Student: The target is the processive diacylglycerol beta-glucosyltransferase from Micropruina sp., possibly just one domain of it.

Target sequence: MPELMAAADVLITKAGPGTISEGFISGLPIILYSRLPGQEEGNVLYVIGEGAGTWAPEPAMVVSVIQNWLKHPDRLSETTAASRSVARPLAARQIAQHLMKVVRGE

Starting minibinder: SAEERRLRAARRIVRRLRRARRRARTPELALFLRIAELVIRLLAEHPGSDPVVRVYYPSPDRPDMRIDITARDGELAFRVHRN

A model of the two together, with the target as the first chain:
Amino acid sequence: MPELMAAADVLITKAGPGTISEGFISGLPIILYSRLPGQEEGNVLYVIGEGAGTWAPEPAMVVSVIQNWLKHPDRLSETTAASRSVARPLAARQIAQHLMKVVRGE
Amino acid sequence: SAEERRLRAARRIVRRLRRARRRARTPELALFLRIAELVIRLLAEHPGSDPVVRVYYPSPDRPDMRIDITARDGELAFRVHRN
């Protein structure tokens, strides 16, 4: 029996930086249901601002987000694409910045 | 039928999640278990929708633990994975 799980279509998580990074790397739309006060508010704002997820601090709100995506799969696709876009540009910019330093001999 | 089996499995899983939530030691675990319960009920009510919904729960005791919920024809599963 295969023990490998299929790729998830949605990530529901606390606003921890590790789990959010996994969400971007995996190209998943993210529902954030909890955050540590004073530490993780910026993480929530970043995910929302990129269009890669939403804040849903109550269980009924989590369900409503999923229901909306089931009714409007284009909205789910847009959120998924936004999540994928976050991971790729950061990696490319970091590589380009390094190569520019090498070329200039600095 | 496959639909009846899936609904019975969903009800069984929901009962287990409610029991676990009543025994939860932290508000974070209780919140997670309530979310999982409501997601299971939602997926059971929408046959033919086959998303795999991953509900990540970083426990203070087990920060790498993940829970996956799957709902497909003839199967409804709630699985705990450690990584």

Tutor: Every structure and outcome here is a prediction, and none rests on binding measurements.

Student: What happens if the binder's leucine 38 changes to isoleucine and tyrosine 57 to alanine?

Tutor: The modelled interface deteriorates. Ile38, on the binder's second helix, lies against target Pro59 and Val63 just as leucine does, and position 57 only grazes the target either way. The contacts leave the decline unexplained, and the starting sequence remains the working design.

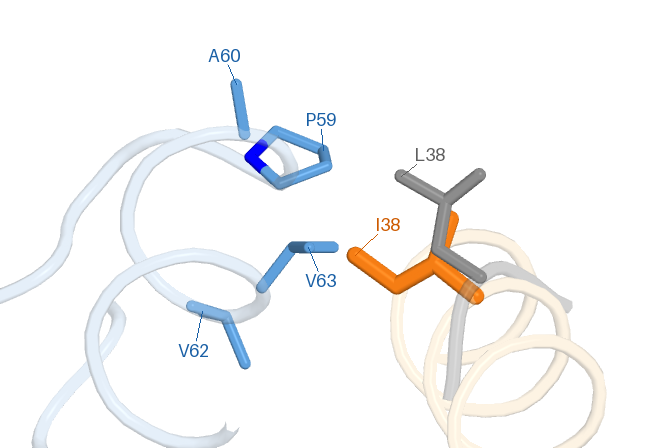
Leucine 38 to isoleucine near target Pro59 and Val63, with the old side chain gray, the new one orange and target residues blue. These views use one predicted model apiece and draw its polar contacts as dashes; the text follows the consensus of the predictions, so the two can differ.

Student: And leucine 38 to isoleucine with phenylalanine 32 to tyrosine?

Tutor: The modelled interface deteriorates sharply. No reliable arrangement of the complex emerges, so there are no new contacts to inspect. Binder Phe32 only brushes target Tyr33, which gives little hint of why.

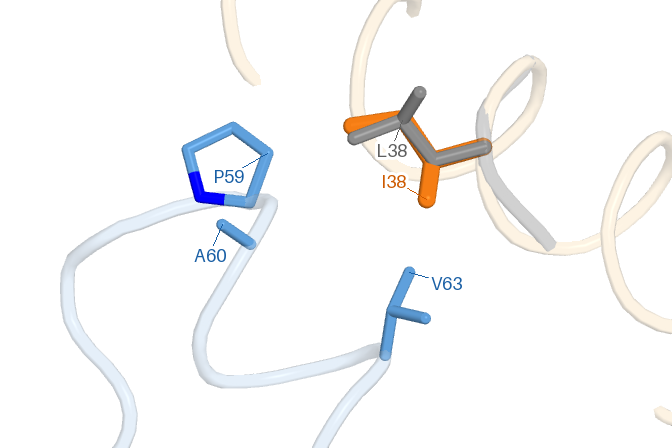
Leucine 38 to isoleucine near target Pro59 and Val63, with the variant laid onto the earlier pose.

Student: What about leucine 38 to isoleucine with arginine 54 to glutamine?

Tutor: There is a large deterioration, and the model cannot place the binder confidently. Arg54, in the binder's first strand, makes backbone hydrogen bonds with target Val10 and Ile12, which glutamine could in principle keep. Ile38 is common to these steps, and its early branching suits helices less well than leucine, but it is never tested alone.

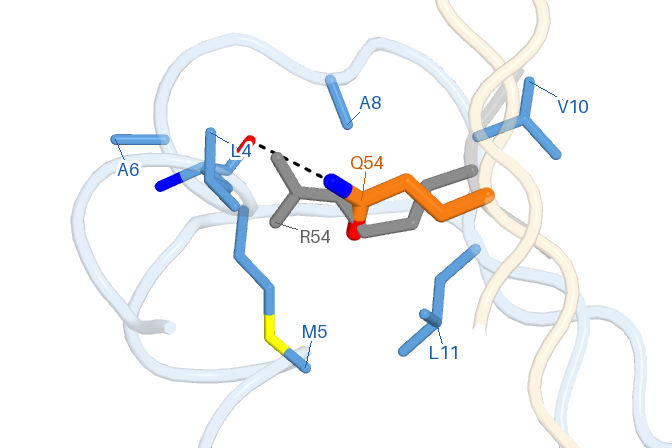
Arginine 54 to glutamine beside target Leu4, Met5, Val10 and Leu11.

Student: Suppose leucine 42 goes to arginine and valine 52 to isoleucine.

Tutor: The modelled interface deteriorates badly, with no dependable pose. Binder Leu42 rests on target Val63, Ile66 and Gln67, a mostly nonpolar patch where a charge would probably be costly. Val52 makes only glancing contact, though its replacement may also matter.

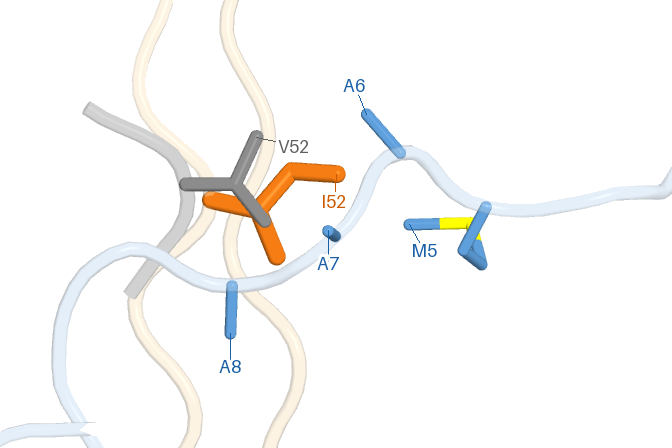
Valine 52 to isoleucine near target Ala7 and Ala8, with the variant laid onto the earlier pose.

Student: How about valine 52 to glutamate and arginine 66 to threonine?

Tutor: That pair makes the modelled interface deteriorate. Glu52, in the loop before the binder's first strand, gains packing on target Ala7 and Ala8 and backbone hydrogen bonds with Asp9 and Val10. However, binder Leu42 loses target Val63, and a negative charge near target Asp9 may be unwelcome. Binder position 66 makes no steady contact in either form.

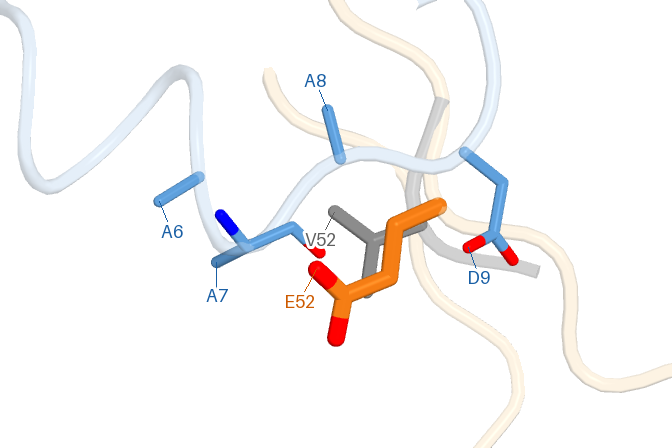
Valine 52 to glutamate beside target Ala7, Ala8 and Asp9.

Student: What do valine 52 to arginine and arginine 54 to leucine do?

Tutor: The modelled interface improves, and this becomes the working design. Binder Arg52 makes the same contacts as glutamate, without the negative charge. Leu54 keeps the backbone bonds to target Val10 and Ile12 and adds packing on Leu4, Met5 and Leu11, greasy neighbours that plausibly suit leucine. Binder Pro51 also reaches target Leu70. The two changes arrive together, so neither can claim the gain.

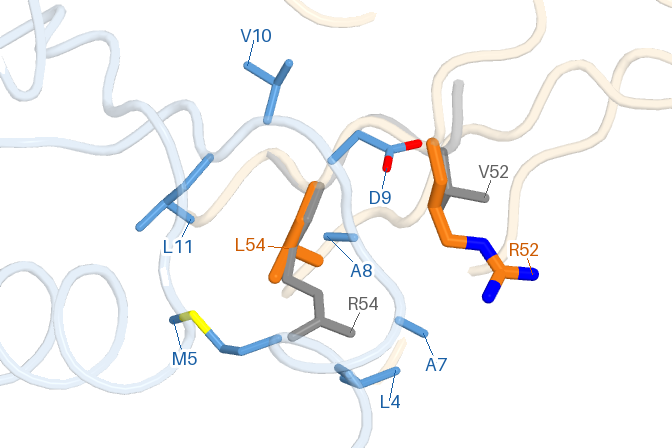
Arginine 54 to leucine and valine 52 to arginine near target Leu4, Met5, Ala8, Asp9 and Leu11.

Student: From there, what about isoleucine 35 to tyrosine and leucine 38 to proline?

Tutor: A steep deterioration follows. Binder Tyr35 keeps isoleucine's contacts with target Tyr33, Pro59 and Val62 and adds hydrogen bonds to the backbone of Pro57 and Glu58. But Pro38 hardly reaches target Pro59 and Val63, and binder Leu31 loses Pro59 too. Proline lacks the backbone hydrogen a helix needs, so it may distort this face.

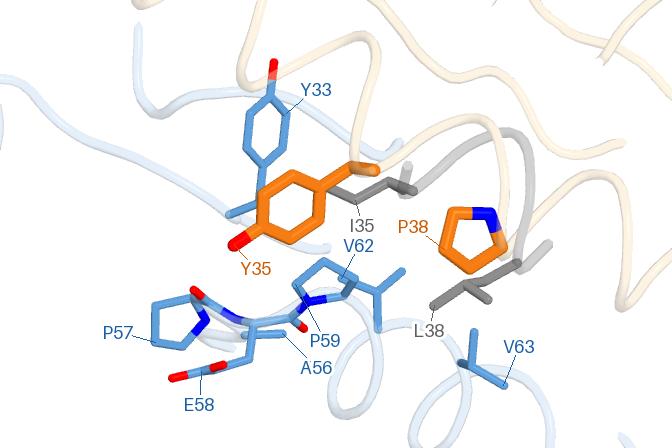
Isoleucine 35 to tyrosine and leucine 38 to proline near target Tyr33, Pro57, Glu58, Pro59 and Val63.

Student: And valine 39 to phenylalanine with arginine 52 to lysine?

Tutor: The modelled interface deteriorates greatly, and the binder's placement becomes uncertain. Its Val39 sits against target Ile66, where a ring may not fit. Lysine keeps the charge at 52 but has a different tip, so either change could contribute.

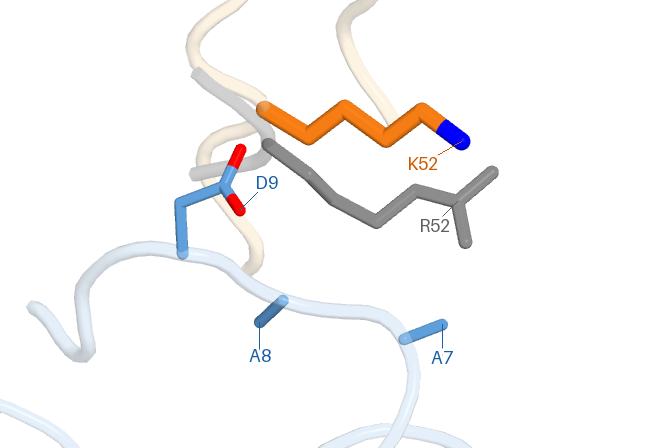
Arginine 52 to lysine beside target Ala7, Ala8 and Asp9.

Student: What if valine 53 becomes serine and proline 58 becomes valine?

Tutor: The modelled interface deteriorates, and the binder shifts. Ser53 trades packing on target Ile12 for hydrogen bonds with Ala7, Ala8 and Asp9, while Val58 loses proline's contact with target Lys14. Binder Leu42 and Pro51 also let go of target Val63 and Leu70, respectively. The new bonds apparently do not repay the lost packing.

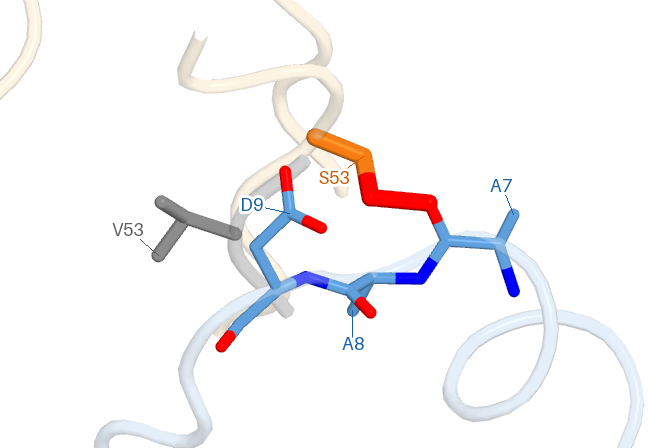
Valine 53 to serine near target Ala7, Ala8 and Asp9, with the old binder laid onto the new pose.

Student: How do leucine 31 to serine and leucine 54 to glutamine fare?

Tutor: The modelled interface is essentially unchanged, so the working design stays. Binder Ser31 gives up target Tyr33 and only skims Pro59. Gln54 loses leucine's nonpolar contacts but keeps the strand pairing, touches target Ala8 and hydrogen bonds to the backbone of Leu4. That may compensate, and it shows that glutamine can be accommodated here.

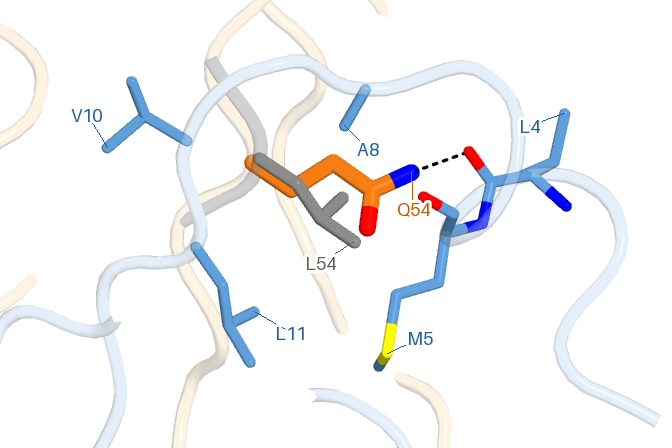
Leucine 54 to glutamine near target Leu4, Met5 and Ala8.

Student: What about valine 55 to isoleucine and arginine 66 to threonine?

Tutor: The modelled interface improves greatly, and both changes join the working design. Binder Ile55 presses on target Ile12 as valine does, perhaps filling the space better with its extra carbon. Thr66, on the second strand, only grazes target Met1, which arginine rests against in the preceding design. Binder Leu54 swaps target Leu11 for Ala8, and Pro51 gains target Asp9. These modest shifts do not explain so large a gain, and Thr66 also features in an earlier decline.

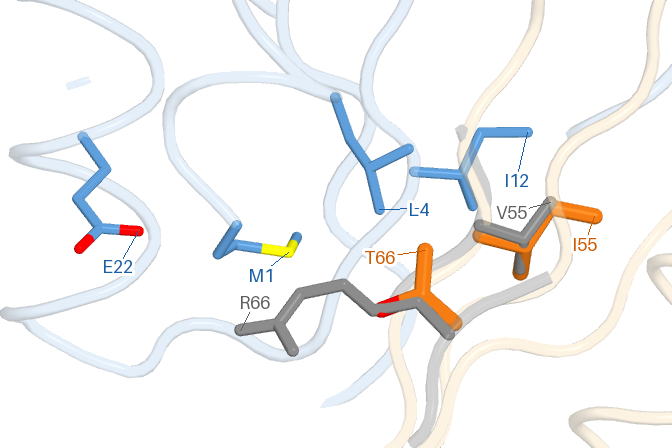
Arginine 66 to threonine and valine 55 to isoleucine near target Met1, Leu4 and Ile12.

Student: Suppose arginine 34 changes to leucine and leucine 38 to tyrosine.

Tutor: Together they make the modelled interface deteriorate. Binder Leu34 keeps target Pro59, and Tyr38 adds Ala60 to leucine's contacts. Farther along, binder Val39 loses target Ile66, while Leu42 and His46 lose target Leu70. The bulkier ring may lever that end of the helix away.

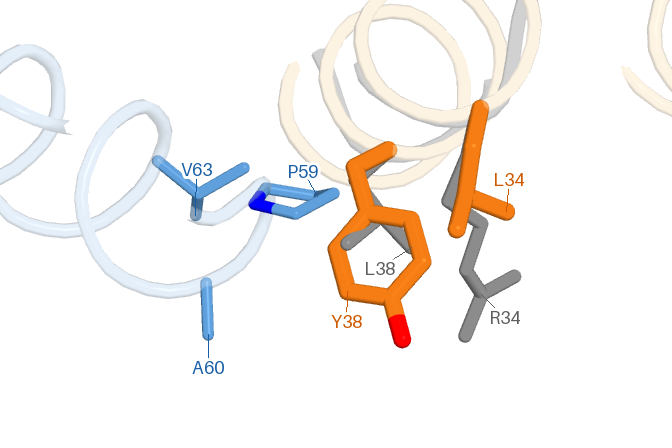
Leucine 38 to tyrosine and arginine 34 to leucine near target Pro59, Ala60 and Val63.

Student: And proline 51 to phenylalanine with arginine 52 to glutamine?

Tutor: The modelled interface holds about level, and neither change is kept. Binder Phe51 retains target Asp9 and Leu70 and reaches Val10, Ile66 and Leu76, yet the extra packing brings no net gain. Gln52 reproduces arginine's contacts, suggesting that a positive charge is not essential there.

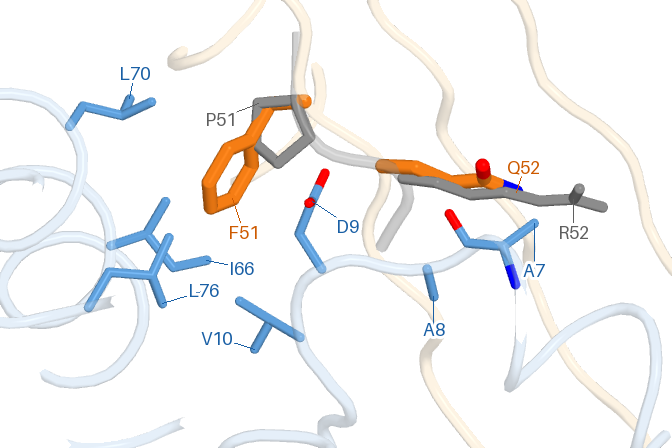
Arginine 52 to glutamine and proline 51 to phenylalanine near target Asp9, Val10, Ile66, Leu70 and Leu76.

Student: What happens with arginine 52 to lysine and isoleucine 55 to tryptophan?

Tutor: The deterioration is severe. Binder Lys52 still bonds to target Asp9 but loses Ala7, Ala8 and Val10. Trp55 touches target Tyr33 as well as Ile12, while binder Tyr56 loses target Thr13. Tryptophan may crowd the paired strands, although lysine appears in an earlier large decline too.

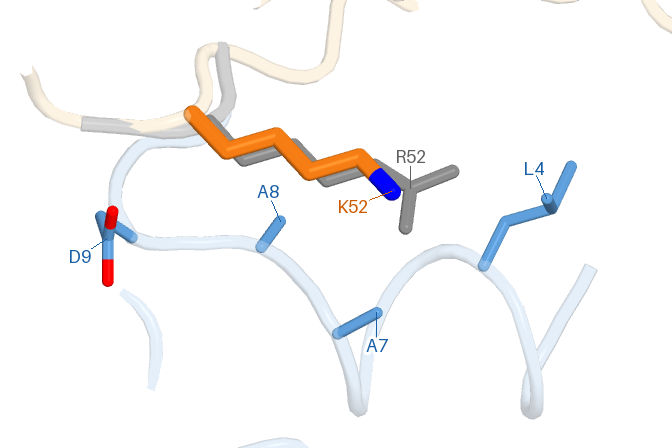
Arginine 52 to lysine near target Ala7, Ala8 and Asp9.

Student: What if arginine 52 returns to valine and leucine 54 to arginine?

Tutor: The modelled interface deteriorates a great deal. The backbone bonds survive, but binder Val52 loses target Ala7, and Arg54 gives up packing on target Leu4, Met5 and Ala8. Binder Tyr56 and His81 also lose target Met1 and Leu4, respectively. Strand pairing seems to need side-chain packing around it.

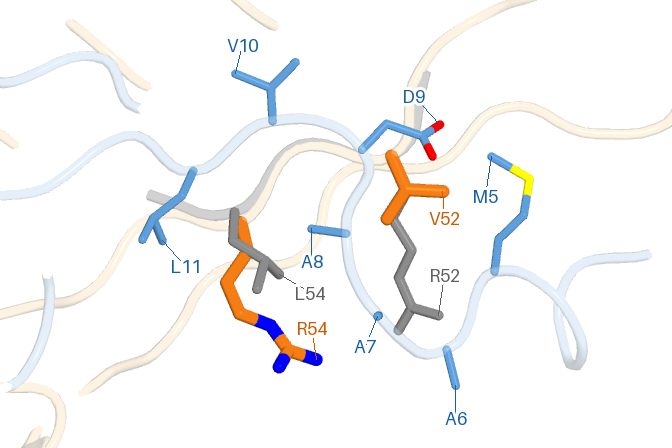
Leucine 54 to arginine and arginine 52 to valine near target Met5, Ala7, Ala8 and Val10.

Student: How about proline 51 to aspartate and proline 58 to glutamate?

Tutor: Here the modelled interface deteriorates. Binder Asp51 gives up packing on target Leu70 and sits close to the similarly charged Asp9. Glu58 forms a salt bridge with target Lys14 but also approaches target Glu40. Repulsion and lost packing probably outweigh that attraction.

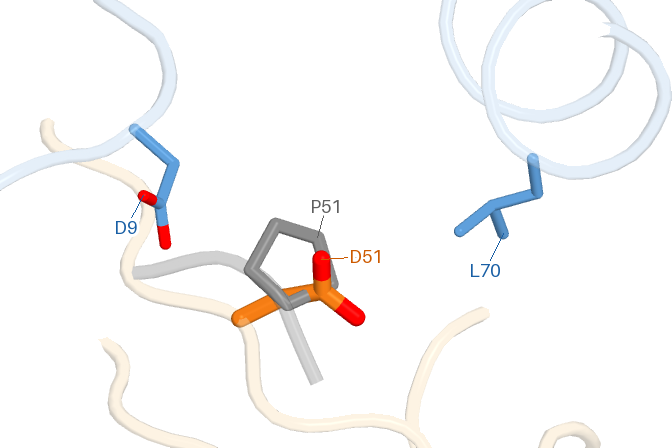
Proline 51 to aspartate beside target Asp9 and Leu70.

Student: And leucine 54 to proline with tyrosine 56 to proline?

Tutor: The modelled interface deteriorates drastically, leaving no trustworthy pose. Binder Leu54 and Tyr56 supply backbone bonds to target Val10 and Ile12, and Tyr56 also rests on target Met1, Thr13 and Thr19. Proline cannot donate a backbone hydrogen bond, so the pairing probably breaks.

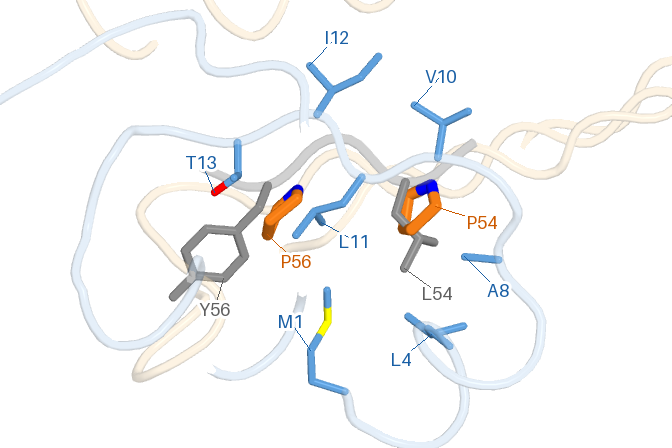
Tyrosine 56 to proline and leucine 54 to proline near target Val10, Leu11, Ile12 and Thr13.

Student: Which design is best overall?

Tutor: The working design, carrying Arg52, Leu54, Ile55 and Thr66. Its interface is confidently predicted and much improved over the start.

Final sequence: SAEERRLRAARRIVRRLRRARRRARTPELALFLRIAELVIRLLAEHPGSDPRVLIYYPSPDRPDMTIDITARDGELAFRVHRN

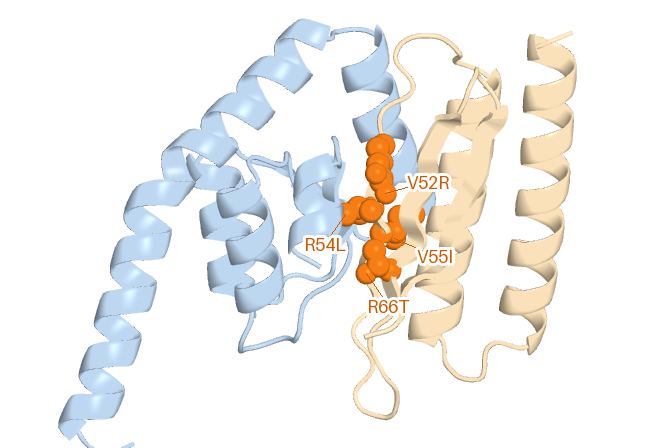
The whole final complex, with the target pale blue, the binder pale orange and side chains that differ from the start as orange spheres.

Student: So what does this target want from a binder?

Tutor: The predictions favor a paired strand and a neighbouring helix, though the changes come in pairs, so individual preferences are inferences.

Binder positions 52, 54 and 56 bond through their backbones to target Asp9, Val10 and Ile12. Arginine at 52 and leucine at 54 are the favored pair, with glutamine apparently tolerated at either. Val53 and Ile55 offer compact nonpolar side chains to target Ile12, and Tyr56 covers target Thr13 and Thr19.

On the binder's helix, the predictions favor moderately sized aliphatic residues, Ile35, Leu38, Val39 and Leu42, against target Pro59, Val62, Val63, Ile66 and Leu70. Binder Leu31 seems more negotiable.

They disfavor proline within the helix or at the strand's bonding positions, large rings at binder positions 38, 39 and 55, arginine at 42, lysine at 52, and acidic side chains near target Asp9. Added contacts tend not to help when existing packing is lost.